# An antibody Fv on the helical face of a hemerythrin family protein

## The starting design and how it sits

The target is a hemerythrin family protein from Nitrogeniibacter, possibly shown here as a single domain. Hemerythrins are helical-bundle proteins, best known for carrying oxygen on a pair of iron atoms.

Target sequence: MDLERSPQDGAPIVWEAGFETGIADMDEQHHILIDTLNEAQAKLRGEVRHEAIDQLLRDLLAYALYHFEAEEAMMQAADYAARQPETADAHVAQHREFAARIVAFRDRFTSTGELDREALLAFLGTWLREHILGIDQALARFIHAHPV

The binder is an antibody Fv, with a heavy chain (HC) and a light chain (LC), each numbered sequentially along the chain shown.

Starting design: VH: QVQLTESGPGLVAPSQSLSITCTVSGFSLTDFAVHWVRQPPGKGLEWLVVIWVDGKANYNSALKSRLSISKDNSKSQVFLKMNSLQTDDTAMYYCARDYEFDYWGQGTTLTVSS VL: DIELTQSPATLSVTPGDSVSLSCRASQSAGMTTHWYQQKSHESPRLLIKYKFILVSGIPSRFSGSGSGTDFTLSINSVETEDFGMYFCQQENKNYDTFGGGTKLEIK

Predicted structure:
């Protein structure tokens, strides 16, 4: 039974057991990030003012950058870059790609007045799910195996 | 083309008030907030105030008692007033468009001198 | 309130050198960091937004990095047009703060 919900239809992301990393702060911040994304999806389906769209993207980006900084601090505390250099580099690259894509959506919106809402929401949902289920789990497994 | 232009009195005596205007074009004040930032000669940048699209404002806490900001959306103008001027208020005054300050005006010089 | 300390205050280099300019925040509070260049008699110009995102039209020799309270602007192979002042800025929902600046000058 393969019933994973696709966020491309704008449906809310529902917390799954597979999202659990077992690291309390990471799991808490993932809940907040998912809630923030779900709020963005709900707002973008309605009629919203130019300022409201810009503020929504700003708030999403601010929290995401805060969360990524917390994960990168965990990586530093675990000496992850020295012990898993390729995986550590890939992890940071995913963080930077997310931020760059949100900024690109915002820059296009501020210059043209238009936002491809479906493309944005599909990107956010796909990226977040893949990041949490993939490279965040790898970091969490490493931390559990090498307690500091 | 996004443009901001400051205009002001240039020279003002101590204890008087400053009134300076930022005129914007290429964007609407109903879509973007505007900031004021100053730079004393040979020194760094100091953020003063933002006026949001709804007309509310956030002020630098050290200067809040002397600053007020308002705007006229239909004229594309933002107005900064600063009271009780002192010689250390001598600076270049810039307006800039919100968030990343992606666009700045050319600035207007204020000299506070007797 | 957050204080930003930029160092060094002045950096004297020869064109072709690679340099790093430091910005340190007094606390880490979920602030976002931006970098500006200001040439003599000009308004500031945005170079880097959100720590590491290069603004369109800015040369690729500029880059940004950092985490926590420590942020860096790097210029790979300084060119003569790069001399001037560099400011970091941190923002949140309520206020903005600028650093005191670093002057990049020819040795």
């Amino acid at each position: 039974m393969d019933l994973e919900r696709s966020p491309q239809d704008g449906a809310p992301i529902v917390w799954e057991a597979g999202f659990e990393t077992g690291i309390a702060d990471m799991d808490e911040q993932h809940h907040i990030l998912i809630d923030t994304l779900n709020e963005a999806q709900a707002k973008l389906r309605g009629e919203v003012r130019h300022e409201a769209i810009d503020q929504l993207l700003r708030d999403l980006l601010a929290y995401a950058l805060y969360h990524f900084e917390a994960e990168e601090a965990m990586m530093q505390a675990a000496d992850y870059a020295a012990r898993q250099p390729e995986t550590a580099d890939a992890h940071v690259a995913q963080h930077r790609e997310f931020a760059a894509r949100i900024v690109a959506f915002r820059d296009r919106f501020t210059s043209t007045g238009e936002l491809d809402r479906e493309a944005l929401l599909a990107f956010l949902g796909t990226w977040l799910r893949e990041h949490i289920l993939g490279i965040d789990q790898a970091l969490a497994r490493f931390i559990h195996a090498h307690p500091v | 083309q996004v443009q901001l232009t400051e205009s002001g009195p240039g020279l003002v005596a101590p204890s008087q008030s400053l009134s300076i205007t930022c005129t914007v074009s290429g964007f609407s004040l109903t879509d973007f907030a505007v900031h004021w930032v100053r730079q004393p000669p040979g020194k760094g940048l100091e953020w003063l105030v933002v006026i949001w699209v709804d007309g509310k404002a956030n002020y630098n806490s050290a200067l809040k008692s002397r600053l007020s900001i308002s705007k006229d959306n239909s004229k594309s103008q933002v107005f900064l007033k600063m009271n009780s001027l002192q010689t250390d208020d001598t600076a270049m005054y810039y307006c800039a468009r919100d968030y990343e300050f992606d666009y700045w005006g050319q600035g207007t010089t204020l000299t506070v001198s007797s | 309130d957050i204080e930003l300390t930029q160092s060094p205050a002045t950096l004297s280099v020869t064109p072709g050198d690679s340099v790093s300019l430091s910005c340190r925040a007094s606390q880490s509070a979920g602030m976002t960091t931006h970098w500006y260049q200001q040439k003599s008699h000009e308004s500031p110009r945005l170079l880097i937004k959100y720590k590491f995102i290069l603004v369109s039209g800015i040369p690729s020799r500029f880059s940004g990095s950092g985490s926590g309270t420590d942020f860096t602007l790097s210029i790979n192979s300084v060119e003569t047009e790069d001399f001037g002042m560099y400011f970091c800025q941190q923002e949140n929902k309520n206020y903005d703060t600028f650093g005191g600046g670093t002057k990049l000058e020819i040795k």

Every structure and every change in binding described here was predicted by computer, and none was confirmed by measurement. Binder residues carry the prefix HC or LC; residues without one belong to the target.

In the starting model, the antibody lay across helices of the target. From CDR-H1, HC Asp31 packed on His50 and HC Phe32 on Thr110, while HC Val53 in CDR-H2 leaned on Glu51. In CDR-H3, HC Tyr99 sat among Asp54, Arg58 and Arg106, and HC Glu100 formed a salt bridge with Arg106.

The light chain covered the greasier ground. LC Tyr50 packed on Leu61, Leu65 and Val103 and hydrogen-bonded to Arg106; LC Phe52 covered Leu65, Arg96 and Ala99; LC Ile53 rested on Ala99 and Val103. LC Lys49 packed on Val103 and paired with Asp107. At the edge, LC Ser67 packed on Glu69, which also took a hydrogen bond from the backbone of LC Gly68.

## CDR-L1 and the tyrosine of CDR-H3

The first candidate carried LC p.Met31Phe. The methionine, in CDR-L1, had no steady contact with the target. The candidate underperformed the starting design in silico, so the start remained the best design so far. The model did not settle on a placement for the variant, so its contacts cannot explain the result.

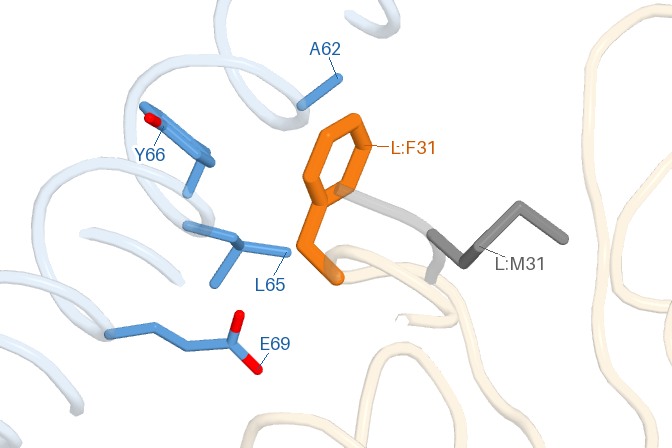
LC p.Met31Phe, with the old side chain in gray, the new one in orange and target residues Ala62, Leu65, Tyr66 and Glu69 in blue. Only one of the repeated predictions is pictured each time, with dashes for its possible hydrogen bonds; some don't hold up in repeat predictions, and the text doesn't count them.

Next came HC p.Tyr99Met, which replaced the CDR-H3 tyrosine that packed on Asp54, Arg58 and Arg106. This candidate also underperformed, and the start was kept. No reliable pose was available, but methionine lacks the aromatic ring and hydroxyl that tyrosine offered to these charged neighbors, which may have mattered.

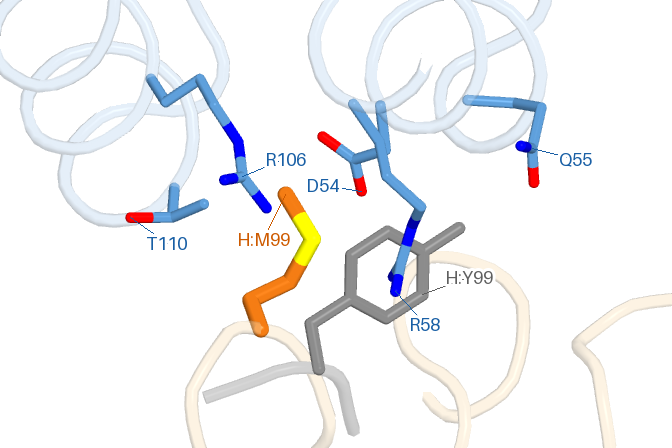
HC p.Tyr99Met near target residues Asp54, Gln55, Arg58, Arg106 and Thr110.

The third candidate combined HC p.Val53Arg + HC p.Tyr99Glu + HC p.Glu100Tyr. Before the change, HC Val53 touched Glu51, HC Tyr99 packed on its three charged neighbors, and HC Glu100 held Arg106 in a salt bridge. The triple mutant underperformed by a large margin and was dropped. Its placement was unresolved. Losing the acid at HC 100 could have cost the pairing with Arg106, but the three mutations cannot be separated.

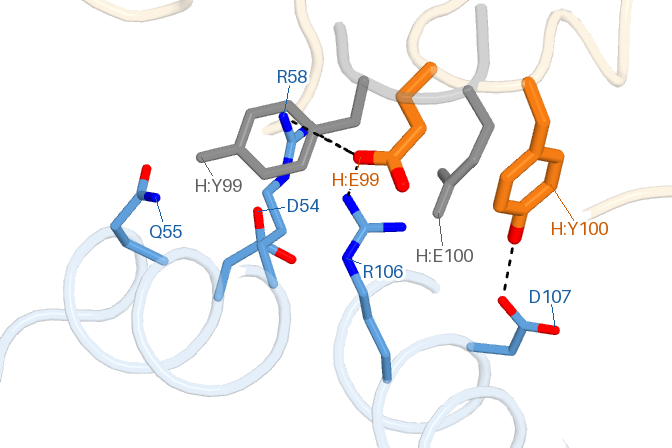
HC p.Tyr99Glu and HC p.Glu100Tyr near target residues Asp54, Gln55, Arg58, Arg106 and Asp107.

HC p.Tyr99Leu then tested a purely aliphatic side chain in place of the same tyrosine, against the same three target residues. It fell far behind the start, which stayed in place. Again the pose was uncertain; a plausible reason is that leucine brings grease but no polar group to a charged patch.

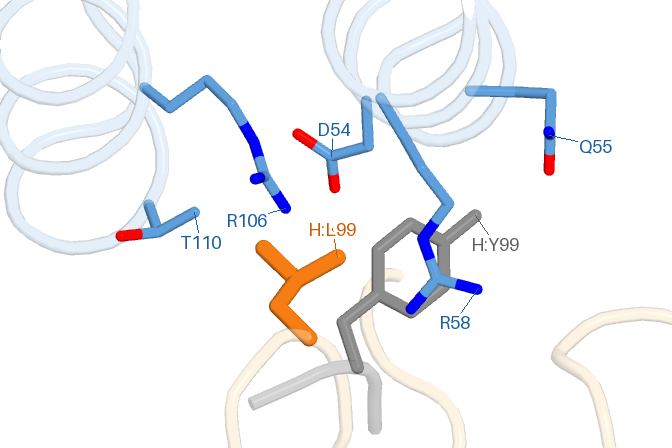
HC p.Tyr99Leu near target residues Asp54, Gln55, Arg58, Arg106 and Thr110.

## CDR-H2 and the tyrosine of CDR-L2

Attention moved to CDR-H2 with HC p.Trp52Lys. The tryptophan had no steady contact with the target. The candidate outperformed the start in silico and became the best design so far. The new lysine made no steady contact either; the change appeared in CDR-H3, where HC Asp98 now formed a salt bridge with Arg106. That extra pairing may account for the gain, though the contacts do not show how the lysine brought it about.

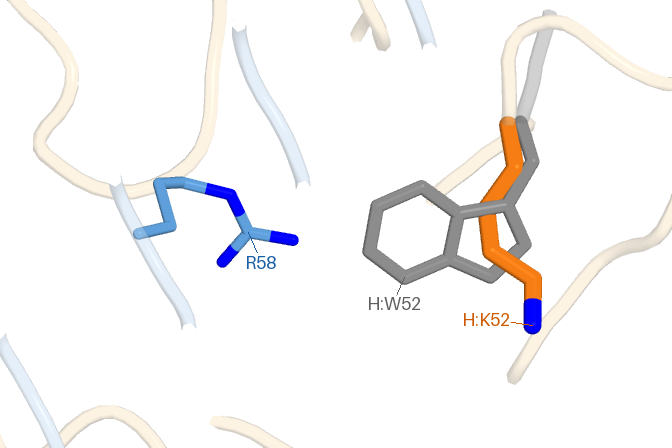
HC p.Trp52Lys, with target residue Arg58 drawn.

On this new background, LC p.Tyr50Gly removed the whole side chain of the CDR-L2 tyrosine, which packed on Leu61, Leu65 and Val103. The candidate underperformed badly, and the design with HC Lys52 was retained. Its pose was not resolved, but glycine has no side chain to cover that hydrophobic patch, a likely cause of the loss.

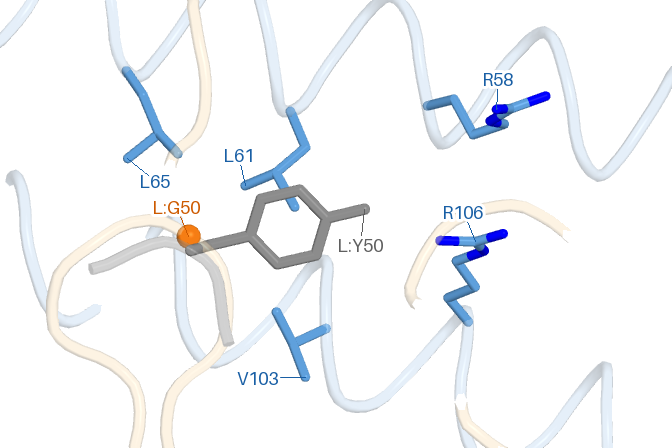
LC p.Tyr50Gly near target residues Arg58, Leu61, Leu65, Val103 and Arg106.

LC p.Asn92Tyr placed an aromatic residue in CDR-L3, at a position where the asparagine had no steady contact. In silico it performed on a par with the best design so far, which was not replaced. The tyrosine found no steady partner on the target, which fits the flat result. Elsewhere, HC Asp54 came close to Glu51, an approach of like charges.

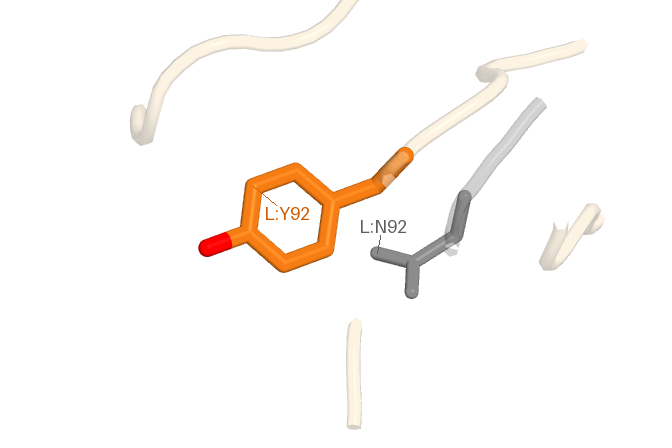
LC p.Asn92Tyr, with no target residue close enough to be drawn.

A second test of the CDR-L2 tyrosine, LC p.Tyr50Leu, kept a hydrophobic side chain opposite Leu61, Leu65 and Val103. It underperformed by a wide margin and was set aside. The variant had no dependable pose. Since leucine is itself hydrophobic, grease alone is probably not enough here; the aromatic ring, the hydroxyl or both seem to count.

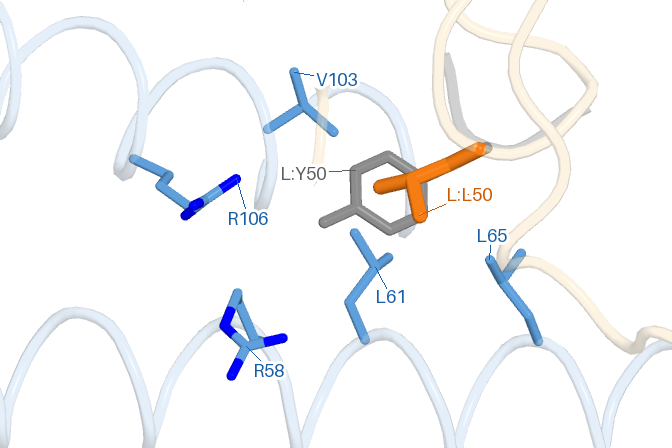
LC p.Tyr50Leu laid onto the earlier design's pose, near target residues Arg58, Leu61, Leu65, Val103 and Arg106.

The following candidate joined HC p.Val53Asn + HC p.Glu100Tyr + LC p.Phe52Glu. The old residues touched Glu51, paired with Arg106, and packed on Leu65, Arg96 and Ala99, respectively. This combination was far worse in silico, leaving the best design unchanged. With no settled pose, the blame cannot be divided, although a charged glutamate is a poor match for Leu65 and Ala99.

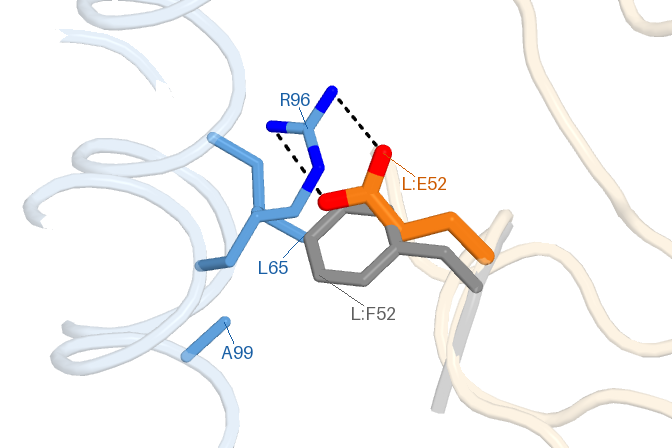
LC p.Phe52Glu near target residues Leu65, Arg96 and Ala99.

LC p.Tyr50Gln returned to the tyrosine over Leu61, Leu65 and Val103, this time with a polar, non-aromatic side chain. It too underperformed heavily and was not carried forward. No trustworthy contacts were available, but glutamine probably covers a hydrophobic patch less well than an aromatic ring does.

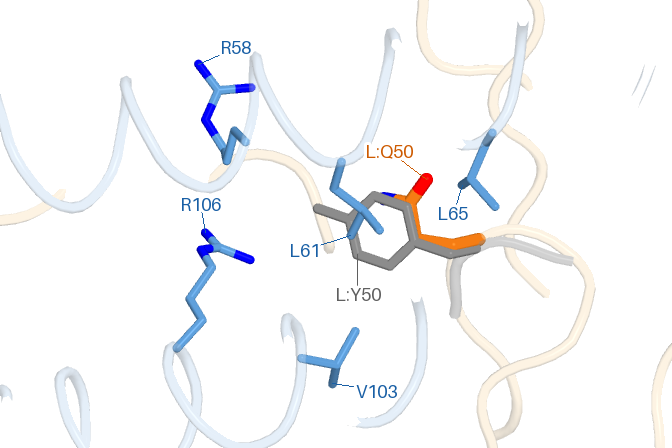
LC p.Tyr50Gln laid onto the earlier design's pose, near target residues Arg58, Leu61, Leu65, Val103 and Arg106.

## Around Arg58

In the design now in hand, HC Tyr99 packed on Arg58 alone. HC p.Tyr99Asp offered that arginine an acid instead. The candidate underperformed, and the tyrosine stayed. Here the pose could be read: HC Asp99 packed on Arg58 and formed a salt bridge with it, but the salt bridge from LC Glu91 to the same arginine disappeared. One charge pair seems to have replaced another, with the aromatic ring lost in the exchange.

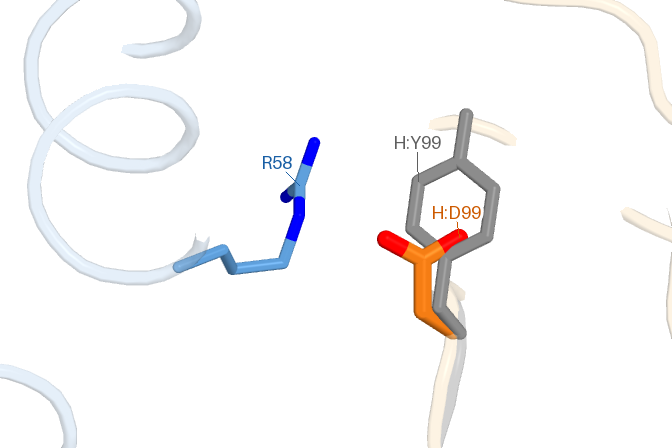
HC p.Tyr99Asp, with target residue Arg58 drawn.

Then came HC p.Ala33Leu + LC p.Met31Phe + LC p.Leu54Ser. None of the three original residues had a steady contact with the target. The candidate outperformed the best design so far by a large margin and replaced it. LC Phe31 now packed on Arg58, Ala62 and Leu65, and LC Tyr50 gained a hydrogen bond to Arg58; HC Leu33 and LC Ser54 still touched nothing steadily. The new aromatic contact is a reasonable explanation, but the same phenylalanine had fared poorly alone on the starting design, so the credit belongs to the combination and its background.

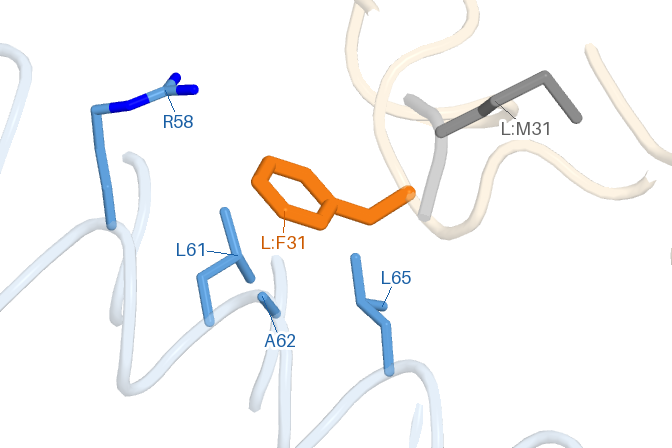
LC p.Met31Phe, with the old binder laid onto the new pose, near target residues Arg58, Leu61, Ala62 and Leu65.

The next candidate, built on that design, carried LC p.Thr33Val + LC p.Lys51Ala + LC p.Glu91Asp. LC Thr33 had no steady contact, whereas LC Lys51 formed a salt bridge with Glu69 and LC Glu91 one with Arg58. Even so, the candidate outperformed its parent and became the best design so far. None of the three new residues touched the target steadily. LC Phe31 gave up Ala62 but reached Glu69 and Arg96, and two approaches of like charge went away: HC Asp98 near target Asp54, and HC Glu100 near Asp107. Relief of that repulsion may have outweighed the lost salt bridges, though the mutations were not tested apart.

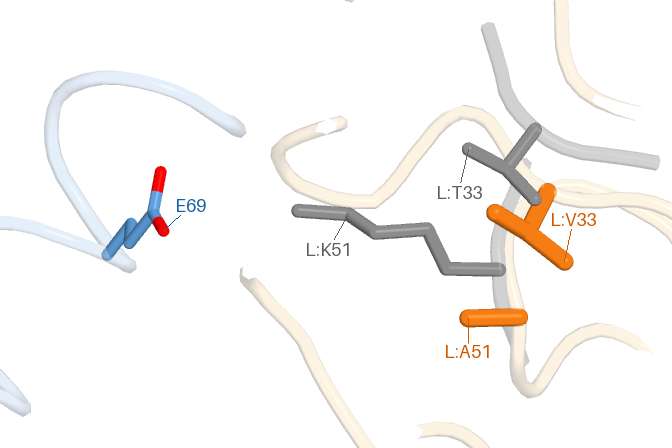
LC p.Lys51Ala and LC p.Thr33Val, with target residue Glu69 drawn.

## The framework lysine and the CDR-L2 isoleucine

HC p.Val53Asp + HC p.Tyr99Asp + LC p.Lys49Asn followed. By now HC Val53 had no steady contact; HC Tyr99 packed on Arg58, and LC Lys49 packed on Val103 and paired with Asp107. The candidate underperformed by a large margin and was discarded. HC Asp53 made no steady contact, HC Asp99 only grazed Arg58, and LC Asn49 only grazed Val103. HC Asp31 came near Glu51, and HC Glu100 near Asp107. Added acids and a lost lysine probably left too much negative charge facing negative charge.

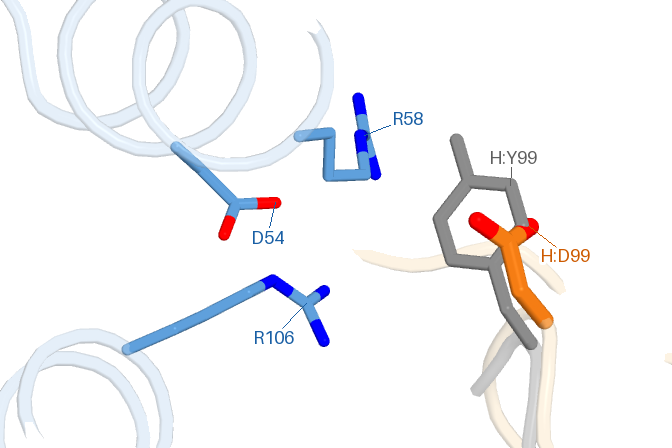
HC p.Tyr99Asp near target residues Asp54, Arg58 and Arg106.

LC p.Ile53Val was a lighter touch, trimming a CDR-L2 side chain that packed on Ala99, Ala100 and Val103. It matched the best design so far in silico, and the isoleucine was kept. The valine still packed on Ala100 and Val103 but no longer on Ala99. Both side chains are branched and hydrophobic, which likely explains the small effect.

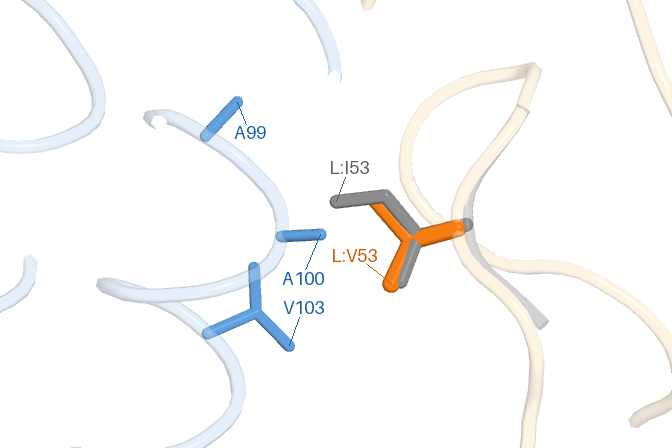
LC p.Ile53Val near target residues Ala99, Ala100 and Val103.

LC p.Gly30Arg + LC p.Phe31Tyr + LC p.Ile53Pro changed two light chain loops at once. LC Gly30 had only grazed Glu69, LC Phe31 packed on Leu65, Glu69 and Arg96, and LC Ile53 covered its two alanines and Val103. The result was far worse, and the parent was retained. LC Arg30 packed on Tyr66, and LC Tyr31 hydrogen-bonded to Glu72 but kept only Leu65 from the old packing. LC Pro53 held on to Val103 alone. HC Phe32 reached His50, yet HC Asp98 again neared target Asp54 and LC Lys49 neared Arg106. Lost packing and renewed like-charge approaches together offer a likely reason.

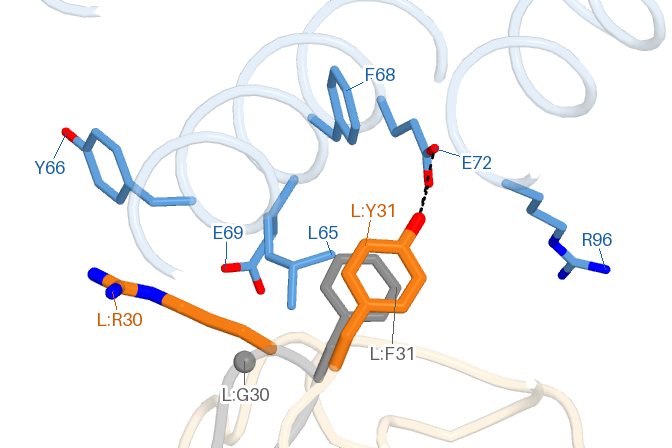
LC p.Phe31Tyr and LC p.Gly30Arg near target residues Leu65, Tyr66, Phe68, Glu69, Glu72 and Arg96.

HC p.Glu100Leu + LC p.Gly30Arg + LC p.Ile53Phe altered the acid paired with Arg106, the glycine grazing Glu69, and the isoleucine over Ala99, Ala100 and Val103. This candidate also underperformed by a wide margin. Its pose was unresolved; leucine cannot form the salt bridge that glutamate made, but the other two mutations may have contributed.

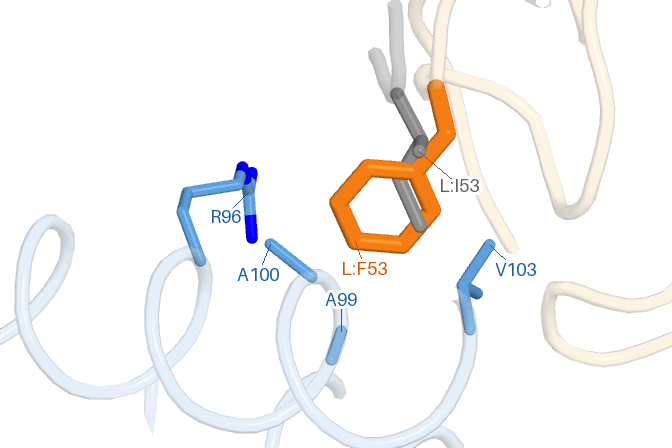
LC p.Ile53Phe near target residues Arg96, Ala99, Ala100 and Val103.

The best design overall was therefore the one that gained LC Val33, LC Ala51 and LC Asp91 on top of HC Lys52, HC Leu33, LC Phe31 and LC Ser54. It was predicted to outperform the start by a large margin.

Final design: VH: QVQLTESGPGLVAPSQSLSITCTVSGFSLTDFLVHWVRQPPGKGLEWLVVIKVDGKANYNSALKSRLSISKDNSKSQVFLKMNSLQTDDTAMYYCARDYEFDYWGQGTTLTVSS VL: DIELTQSPATLSVTPGDSVSLSCRASQSAGFTVHWYQQKSHESPRLLIKYAFISVSGIPSRFSGSGSGTDFTLSINSVETEDFGMYFCQQDNKNYDTFGGGTKLEIK

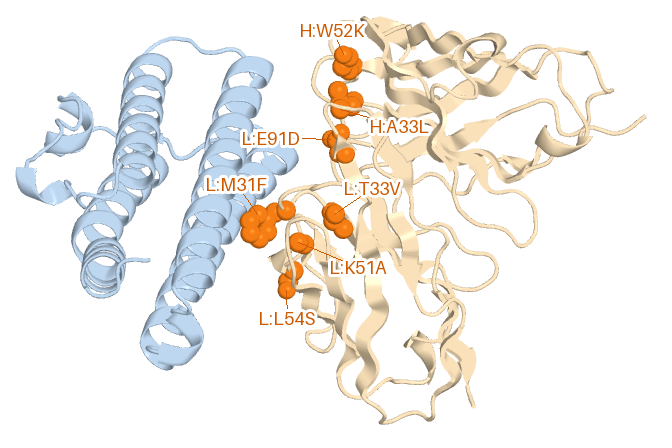
The whole final complex, with the target in pale blue, the binder in pale orange and the side chains that differ from the start as orange spheres.

## What this target wants from a binder

The predictions favor a light chain that covers the hydrophobic patch and a heavy chain that answers the arginines. LC Tyr50 is the clearest case: glycine, leucine and glutamine each failed there alone, so the position appears to need an aromatic side chain that is also polar. LC Phe52 suits Leu65 and Ala99, and its one replacement, an acid, came in a poor combination. LC 53 favors a branched aliphatic residue; valine was tolerated, while proline and phenylalanine appeared only in combinations that did badly. Phenylalanine at LC 31 looks useful in the final background, but not on the original one.

On the heavy chain, HC Tyr99 should stay tyrosine, since methionine, leucine and aspartate all did worse alone. An acid at HC 100 suits Arg106, and HC Asp98 adds a second partner, although HC 100 was changed only alongside other residues. LC Lys49 is best kept opposite Asp107, with the same reservation.

What to avoid is extra negative charge near Glu51, Asp54 and Asp107, and arginine at LC 30, which appeared only in two poor combinations. The gain from HC Lys52 shows that a residue without steady contact can still matter in the predictions, while LC Asn92 seems to be a place where change brings little.